Mutating a minibinder against a DUF3846 domain-containing protein

Our target is a DUF3846 domain-containing protein from Oscillospiraceae, or possibly one domain of it: MKVVIVEPNKPAYATEIGDDYKSIHDAVGGLIEPIYFLKEQGVVMVGNEEAKLLNMEGNRRFPEGIVAGPFIICGDNGEDFCSLTDEQCAKYVDMFSQPHTITQDEVEQDMKIEISFF

Our starting design is a minibinder of 93 residues: RERERDLYQIVIVVDERPRGARERRRNRRLRELRDESYEAYLRRLARLVARRVFPKHPDFRPLDDTIQAHLDDQGRLRIEVLARRLSDEERLQ

Structure prediction before any mutation:
């Protein structure tokens, strides 16, 4: 499966991984979370659902919020994750070529934690 | 001038992104491979959240054995834990 990998403090790159859940799990460092911040149909980000709780580094900033930890970009055909086209790989390698500077304080603020005392 | 209560119930709500049925199915399979029940998973998340939150509330010491977690009606992680309020003397120790 052709994907784009985006890691904290690194430019994105295209590579090939297995199309099974274990390969995606290992690429993001844990349990997977689909993220719907990209506007292109048939393309999805897949991140780590525990990334902020595990205090992983902030990776990229979006209008919708901060993504922490590594994530991949892959195809989504409605049933399964699938390969990107070569054009899609080039598009997203370019889009995520510049790492963002994100502090751990910014990641924590993005978690939207509410606390009440009784 | 009643003595302040020693024991408080602390409720922490984390506003998580909604998860779809396909996403839940995929992650359930991965949790089965890791031999972790859903309840154990939520409690593990709750402990991670508590470690992030309680350093900001030094007046309170959580009772870790009391941590409970579930998803509320909106799919948010709701954590309930008892905590003891520390006196000024206890905080200085």
């Amino acid at each position: 499966m052709k994907v784009v990998i985006v890691e904290p403090n690194k430019p994105a790159y295209a590579t090939e991984i297995g199309d099974d859940y274990k390969s995606i799990h290992d690429a993001v460092g844990g349990l997977i979370e689909p993220i719907y911040f990209l506007k292109e149909q048939g393309v999805v980000m897949v991140g780590n659902e525990e990334a902020k709780l595990l205090n992983m580094e902030g990776n990229r900033r979006f209008p919708e919020g901060i993504v922490a930890g590594p994530f991949i970009i892959c195809g989504d055909n409605g049933e399964d994750f699938c390969s990107l086209t070569d054009e899609q790989c080039a598009k997203y390698v370019d889009m995520f070529s510049q790492p963002h500077t994100i502090t751990q304080d910014e990641v924590e603020q993005d978690m939207k934690i509410e606390i009440s005392f009784f | 001038r009643e003595r302040e209560r020693d024991l408080y119930q602390i409720v922490i709500v984390v506003d998580e992104r909604p998860r779809g049925a396909r996403e839940r199915r995929r992650n359930r399979r991965l949790r089965e491979l890791r031999d972790e029940s859903y309840e154990a998973y939520l409690r593990r998340l709750a402990r991670l959240v508590a470690r992030r939150v309680f350093p900001k509330h030094p007046d309170f010491r959580p009772l870790d054995d009391t941590i409970q977690a579930h998803l509320d009606d909106q799919g948010r992680l709701r954590i309930e834990v008892l905590a003891r309020r520390l006196s000024d003397e206890e905080r200085l120790q």

Let's look at the site. The target ends in a strand, Lys112 to Phe118, which pairs with the binder's first strand. The binder's first helix lies against target Tyr21, Leu31 and Pro34, while its second helix meets the acidic Glu49 and Glu50 and the hydrophobic Leu53 and Leu54. Every structure and every change in binding here is computed, not measured. Each variant is made from the best design so far, which I'll call the parent sequence.

We begin with R44G, which is predicted to bind more weakly than the parent sequence. Arg44, on the binder's second helix, forms a salt bridge with target Glu50, whereas glycine makes no lasting contact. Binder Leu48 and Val49 also come away from target Leu53, although new contacts appear elsewhere. Losing the salt bridge probably matters, and glycine may also loosen the helix. We keep arginine.

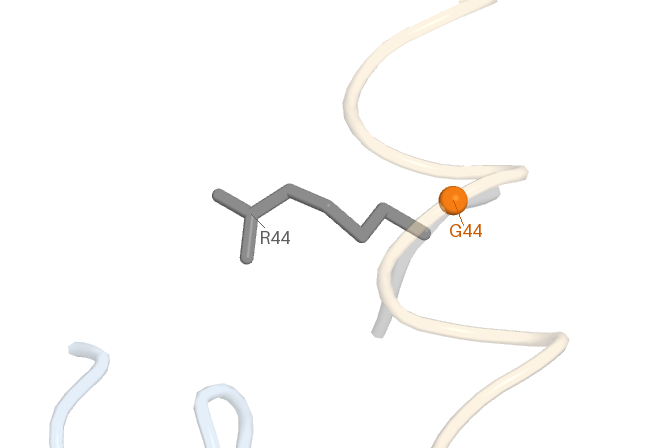
R44G, with the old binder laid onto the new pose, the old side chain gray and the new orange; target residues, blue in close-ups, are too distant to be drawn here. Here and below, any dashes link polar atoms that lie close in one sampled model; the discussion ignores those that don't recur across predictions.

On a quick look at the prediction, R76K seems binding-neutral. Arg76, on the binder's fourth strand, only grazes target Glu114, and lysine finds no regular partner. Binder Tyr41 loses its contact with target Leu31, at no apparent cost. Position 76 looks peripheral, and the parent sequence stands.

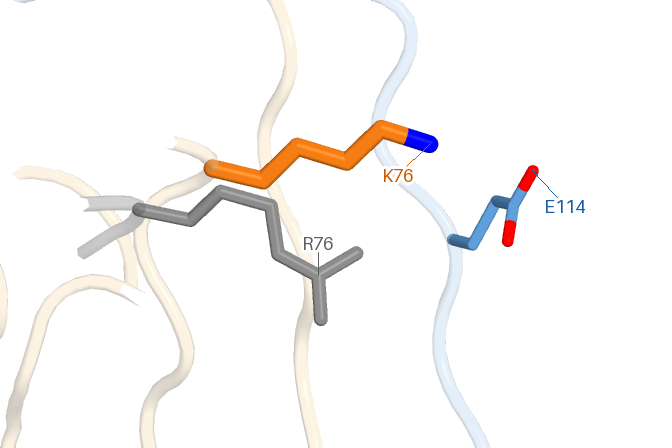
R76K beside target Glu114.

The L48N variant's engagement with the target is predicted to intensify. Leu48, on the binder's second helix, rests against target Leu53 and Leu54. Asparagine still touches Leu53 and adds a hydrogen bond to target Glu50, so an amide may suit this border between hydrophobic and acidic surface. Elsewhere, binder Tyr8, Arg26 and Arg44 gain contacts with target Phe118, Tyr36 and Leu31 respectively, while binder Arg5 and Tyr41 lose some. L48N is carried forward.

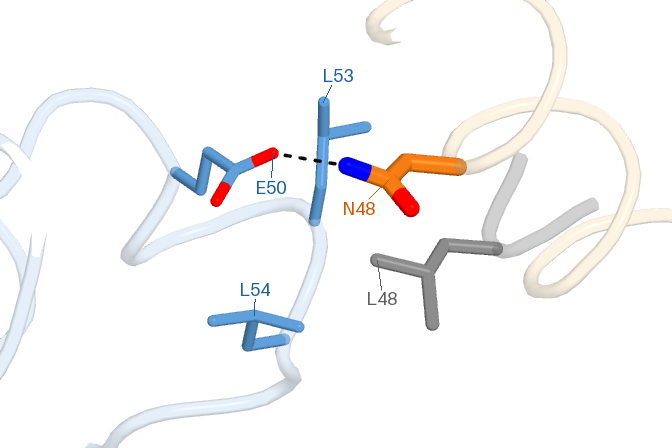
L48N with target Glu50, Leu53 and Leu54.

For Y8V, the model expects binding to fall sharply. Tyr8, on the binder's first strand, lies against target Phe118. Valine meets Phe117 instead, and the whole pose shifts. Binder Asp15 loses its backbone pairing with target Lys112, and binder Arg22 and Glu23 leave target Tyr36. The aromatic ring may help to position the strand in this design, so tyrosine stays.

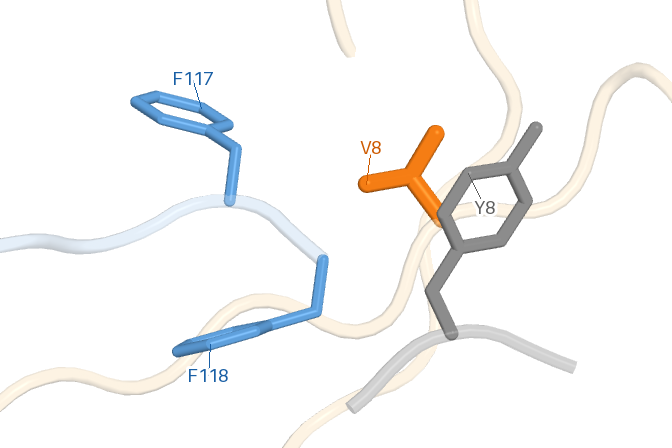
Y8V with target Phe117 and Phe118.

Compared with the parent sequence, the binder carrying I10V/D15S shows essentially no change in predicted affinity. Both mutations lie on the binder's first strand. Valine at position 10 sits against target Ile115 and Phe117 just as isoleucine does, and serine at position 15 keeps the backbone hydrogen bond to target Lys112. The unchanged contacts fit the result, and we don't adopt this pair.

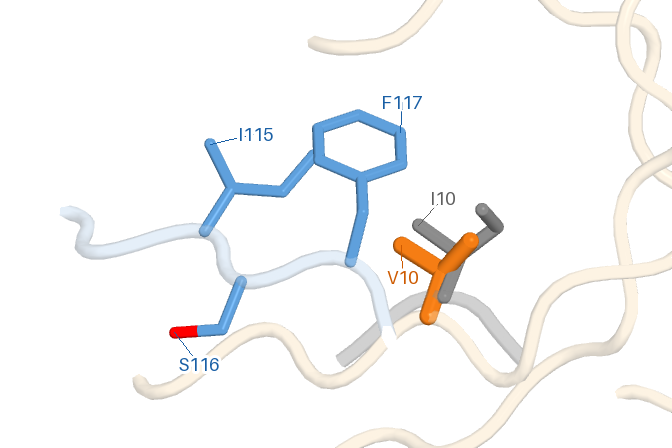
I10V with target Ile115, Ser116 and Phe117.

With D15E in place, predicted binding falls. Glutamate preserves both the charge and the backbone hydrogen bond to target Lys112. Farther away, binder Asn48 slips off target Leu53 and binder Leu45 meets target Glu50. The longer side chain may be harder to accommodate, but the local contacts don't explain the loss. We set this variant aside.

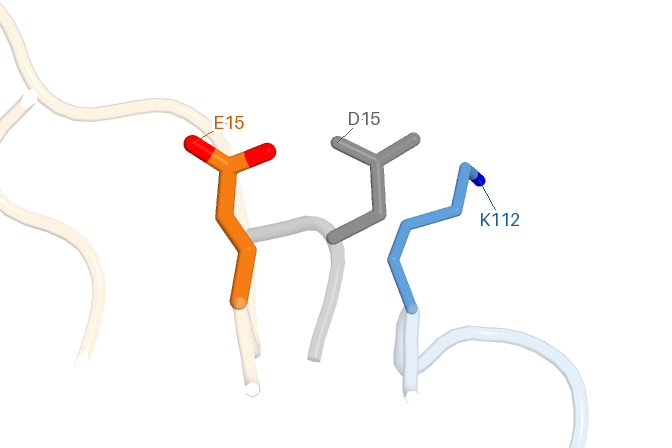
D15E beside target Lys112.

Q9P, set against the parent sequence, is predicted to be equivalent. Gln9, on the binder's first strand, makes a backbone hydrogen bond with target Phe118. Proline keeps that bond, presumably through its carbonyl since it has no amide hydrogen, and also leans on Phe118. Binder Tyr8 loses its own contact with that residue, while binder Arg29 reaches target Glu79 and Asp80. These changes may cancel out, and glutamine stays.

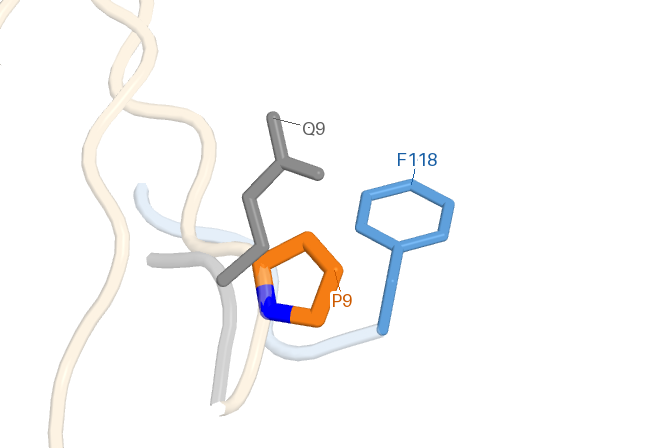
Q9P beside target Phe118.

A glance at the prediction for L30F suggests that it hurts binding badly. Leu30, on the binder's first helix, nestles among target Tyr21, Ile32 and Pro34. Phenylalanine is also hydrophobic, yet it holds no stable contact with the target. On the same helix, Arg22 loses target Tyr36 and Arg26 loses its salt bridge to target Asp76. My reading is that the rigid ring fits this patch poorly and disturbs its neighbors. We keep leucine.

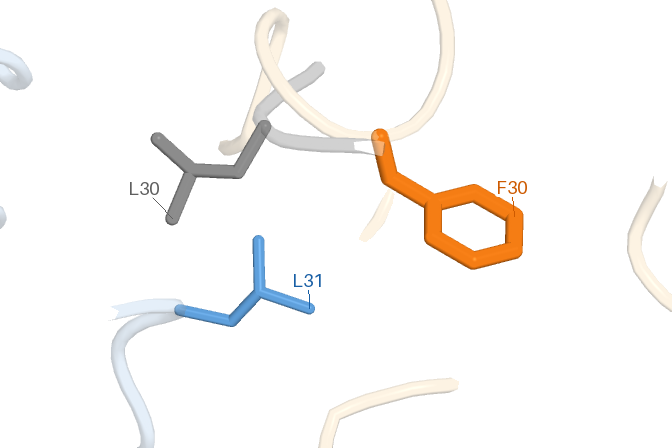
L30F near target Leu31, with the old binder laid onto the new pose.

The R52K variant's hold on the target is expected to strengthen. Arg52, on the binder's second helix, touches target Leu53, Glu108 and Met111, with a hydrogen bond to Asn55 and a salt bridge to Glu108. Lysine retains all of this and adds a hydrogen bond to the backbone of the target's own Lys52. Binder Arg29 also gains one to the backbone of target Glu79. Those additions may contribute, or arginine may simply sit less comfortably here. R52K joins L48N in the parent sequence.

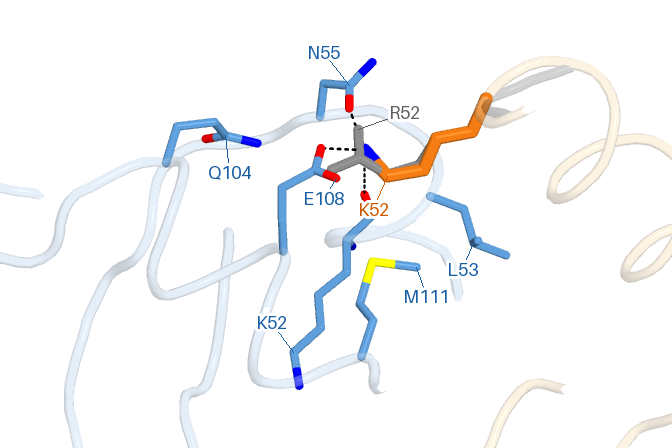
R52K among target Lys52, Leu53, Asn55, Gln104, Glu108 and Met111.

For Q9P on this updated parent sequence, the model expects binding to drop steeply. As before, proline keeps the backbone hydrogen bond to target Phe118 and rests against that residue, so the contacts offer no explanation. Notice that a mutation can look harmless in one background and costly in a very similar one. We stay with glutamine.

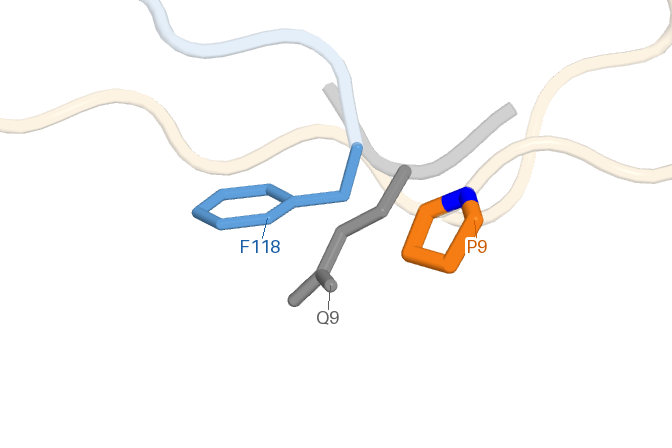
Q9P in the updated parent sequence, beside target Phe118.

In comparison to the parent sequence, the binder carrying D15S/L45R shows a gain in predicted affinity. Binder Ser15 maintains the strand pairing with target Lys112. On the binder's second helix, Leu45 only brushes target Leu53, whereas arginine forms a salt bridge with target Glu49. Binder Arg5 also regains a hydrogen bond to the backbone of target Phe118, and binder Lys52 reaches target Ile113. The new salt bridge is a tempting explanation on so acidic a surface, but the mutations arrive together and we can't credit either alone. Both are carried forward.

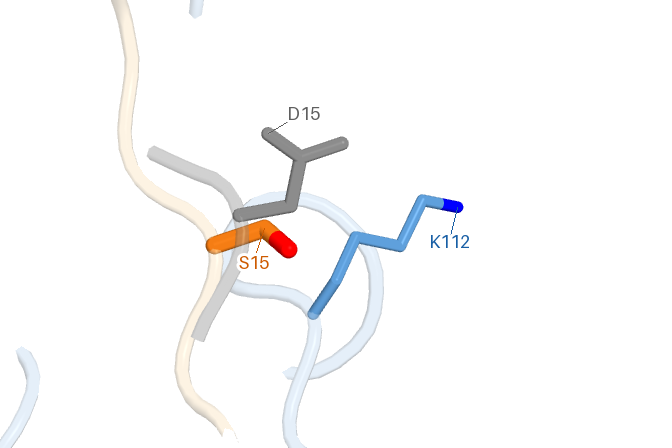
D15S beside target Lys112.

With I10V in place by itself, modelled binding stays level. Either side chain lies against target Ile115 and Phe117. Both are hydrophobic and beta-branched, which suits a strand, and isoleucine's extra methyl group appears to add little. The parent sequence keeps Ile10.

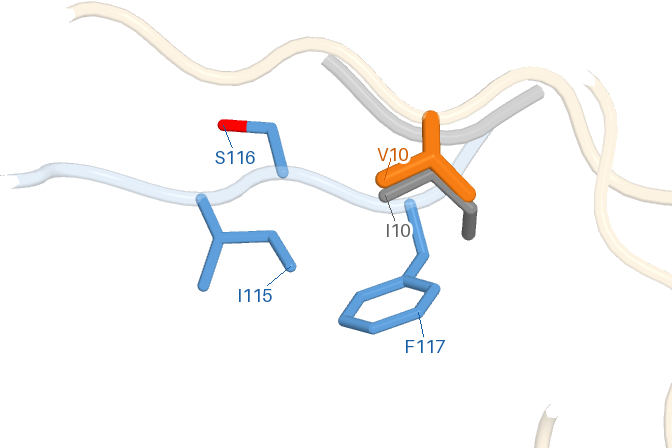
I10V as a single mutation, with target Ile115, Ser116 and Phe117.

R44K versus the parent sequence comes out far weaker in the prediction. By now, binder Arg44 lies against target Leu31 and Glu50 and forms salt bridges with both Glu49 and Glu50. Lysine has the same charge, but it merely skims Leu31 and Glu50 and makes neither bridge. Binder Arg26 also loses its hydrogen bond to target Tyr36. The site probably needs arginine's reach and its broad guanidinium group, so Arg44 remains.

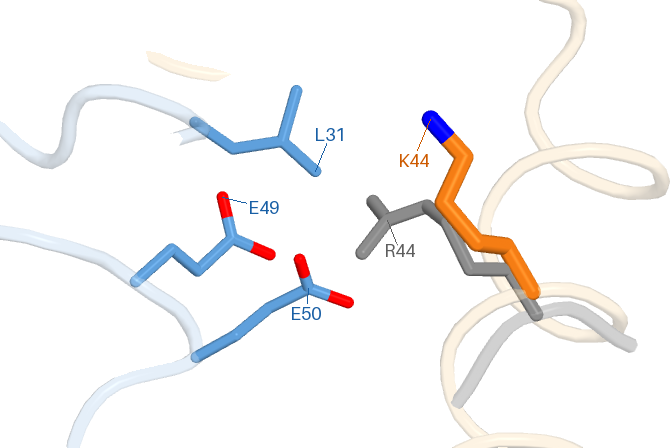
R44K with target Leu31, Glu49 and Glu50.

At a quick pass, K52W seems neutral for predicted binding. Tryptophan gives up the salt bridge to target Glu108 and the hydrogen bond to the backbone of target Lys52. It still bonds to target Asn55, however, and spreads across Leu53, Glu108, Met111 and Ile113. That broader packing may make up for the lost polar contacts and for losses at binder Arg26, Arg44 and Asn48. With no clear gain, we keep lysine.

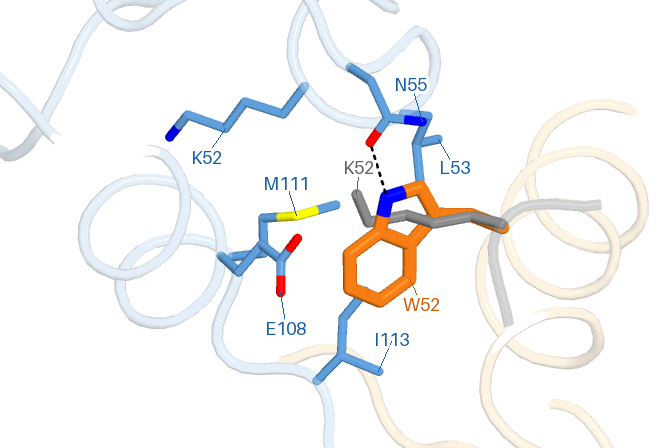
K52W among target Lys52, Leu53, Asn55, Glu108, Met111 and Ile113.

The N48D variant's engagement with the target is expected to fade. Aspartate is almost the same shape as asparagine and still touches target Leu53. But the hydrogen bond to target Glu50 gives way to two negative charges close together. That exchange is the likely cause, though binder Arg5 and Arg26 lose hydrogen bonds too. Asparagine stays.

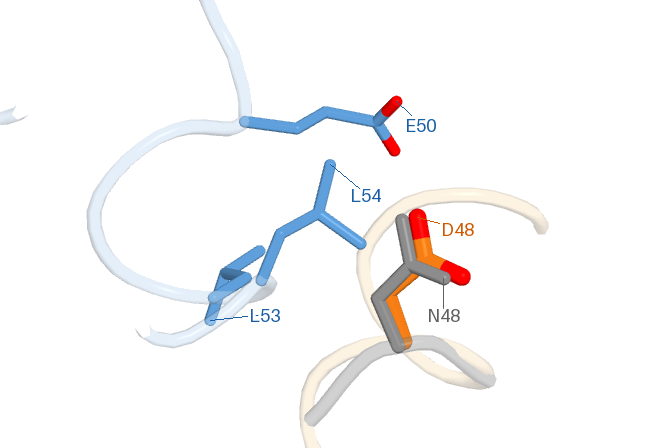
N48D with target Glu50, Leu53 and Leu54.

For R34K, the model expects binding to fall. Arg34, on the binder's first helix, contacts target Leu31 and forms a salt bridge with target Glu49. Lysine does neither and settles against target Tyr21. Binder Arg26 and Lys52 also lose contacts with target Tyr36 and Ile113 respectively. The shorter side chain may struggle to reach Glu49, and we keep arginine.

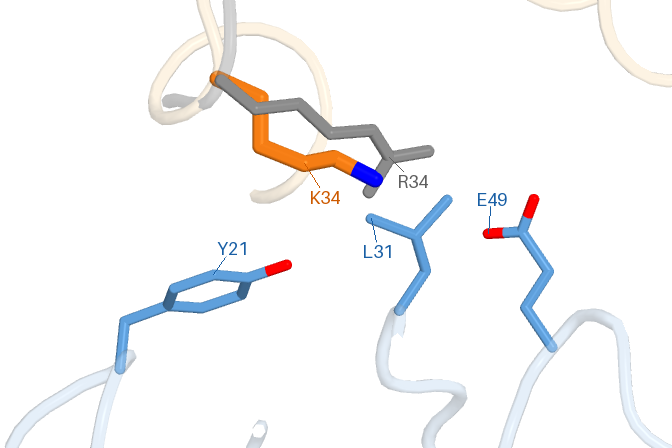
R34K with target Tyr21, Leu31 and Glu49.

Compared with the parent sequence, the binder carrying R44W shows a large loss of predicted affinity. The model can't place this variant reliably on the target, so I can't describe its new contacts. We can only infer that a bulky, uncharged ring is a poor substitute for an arginine that bridges target Glu49 and Glu50. The parent sequence is unchanged.

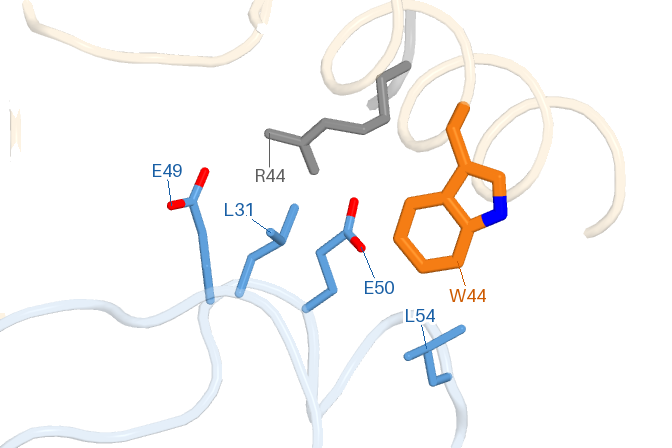
R44W with target Leu31, Glu49, Glu50 and Leu54.

The best design overall therefore carries D15S/L45R/L48N/R52K. It is predicted to bind far better than the starting design, and its interface is modelled with confidence.

Here is its sequence: RERERDLYQIVIVVSERPRGARERRRNRRLRELRDESYEAYLRRRARNVARKVFPKHPDFRPLDDTIQAHLDDQGRLRIEVLARRLSDEERLQ

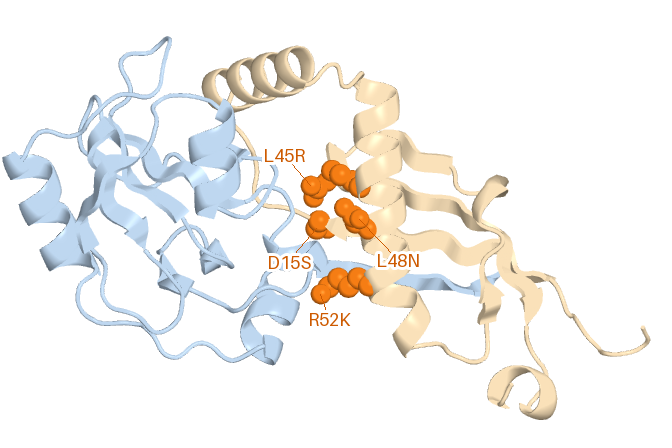
The final complex, with the target pale blue, the binder pale orange and the side chains changed by D15S/L45R/L48N/R52K as orange spheres.

So what does this target want from a binder? The predictions favor a strand that pairs with the target's last strand through the backbone of binder positions 9, 11, 13 and 15. Hydrophobic side chains support that pairing, with isoleucine or valine serving equally at position 10. Tyrosine is preferred to valine at position 8, glutamine is safer than proline at 9, and position 15 accepts aspartate or serine but fares worse with glutamate.

On the binder's helices, the predictions favor leucine at position 30, against target Tyr21, Ile32 and Pro34, and arginines facing target Glu49 and Glu50. The evidence is strongest for binder Arg44, where glycine, lysine and tryptophan all lower predicted binding. Arg34 also does better than lysine, while Arg45 is supported only together with Ser15. Binder position 48 is best served by asparagine, a neutral hydrogen-bond donor to target Glu50, and position 52 by lysine or tryptophan, both of which reach target Leu53, Asn55 and Glu108. The things to avoid are phenylalanine at position 30, a negative charge at 48, and the assumption that lysine and arginine are interchangeable.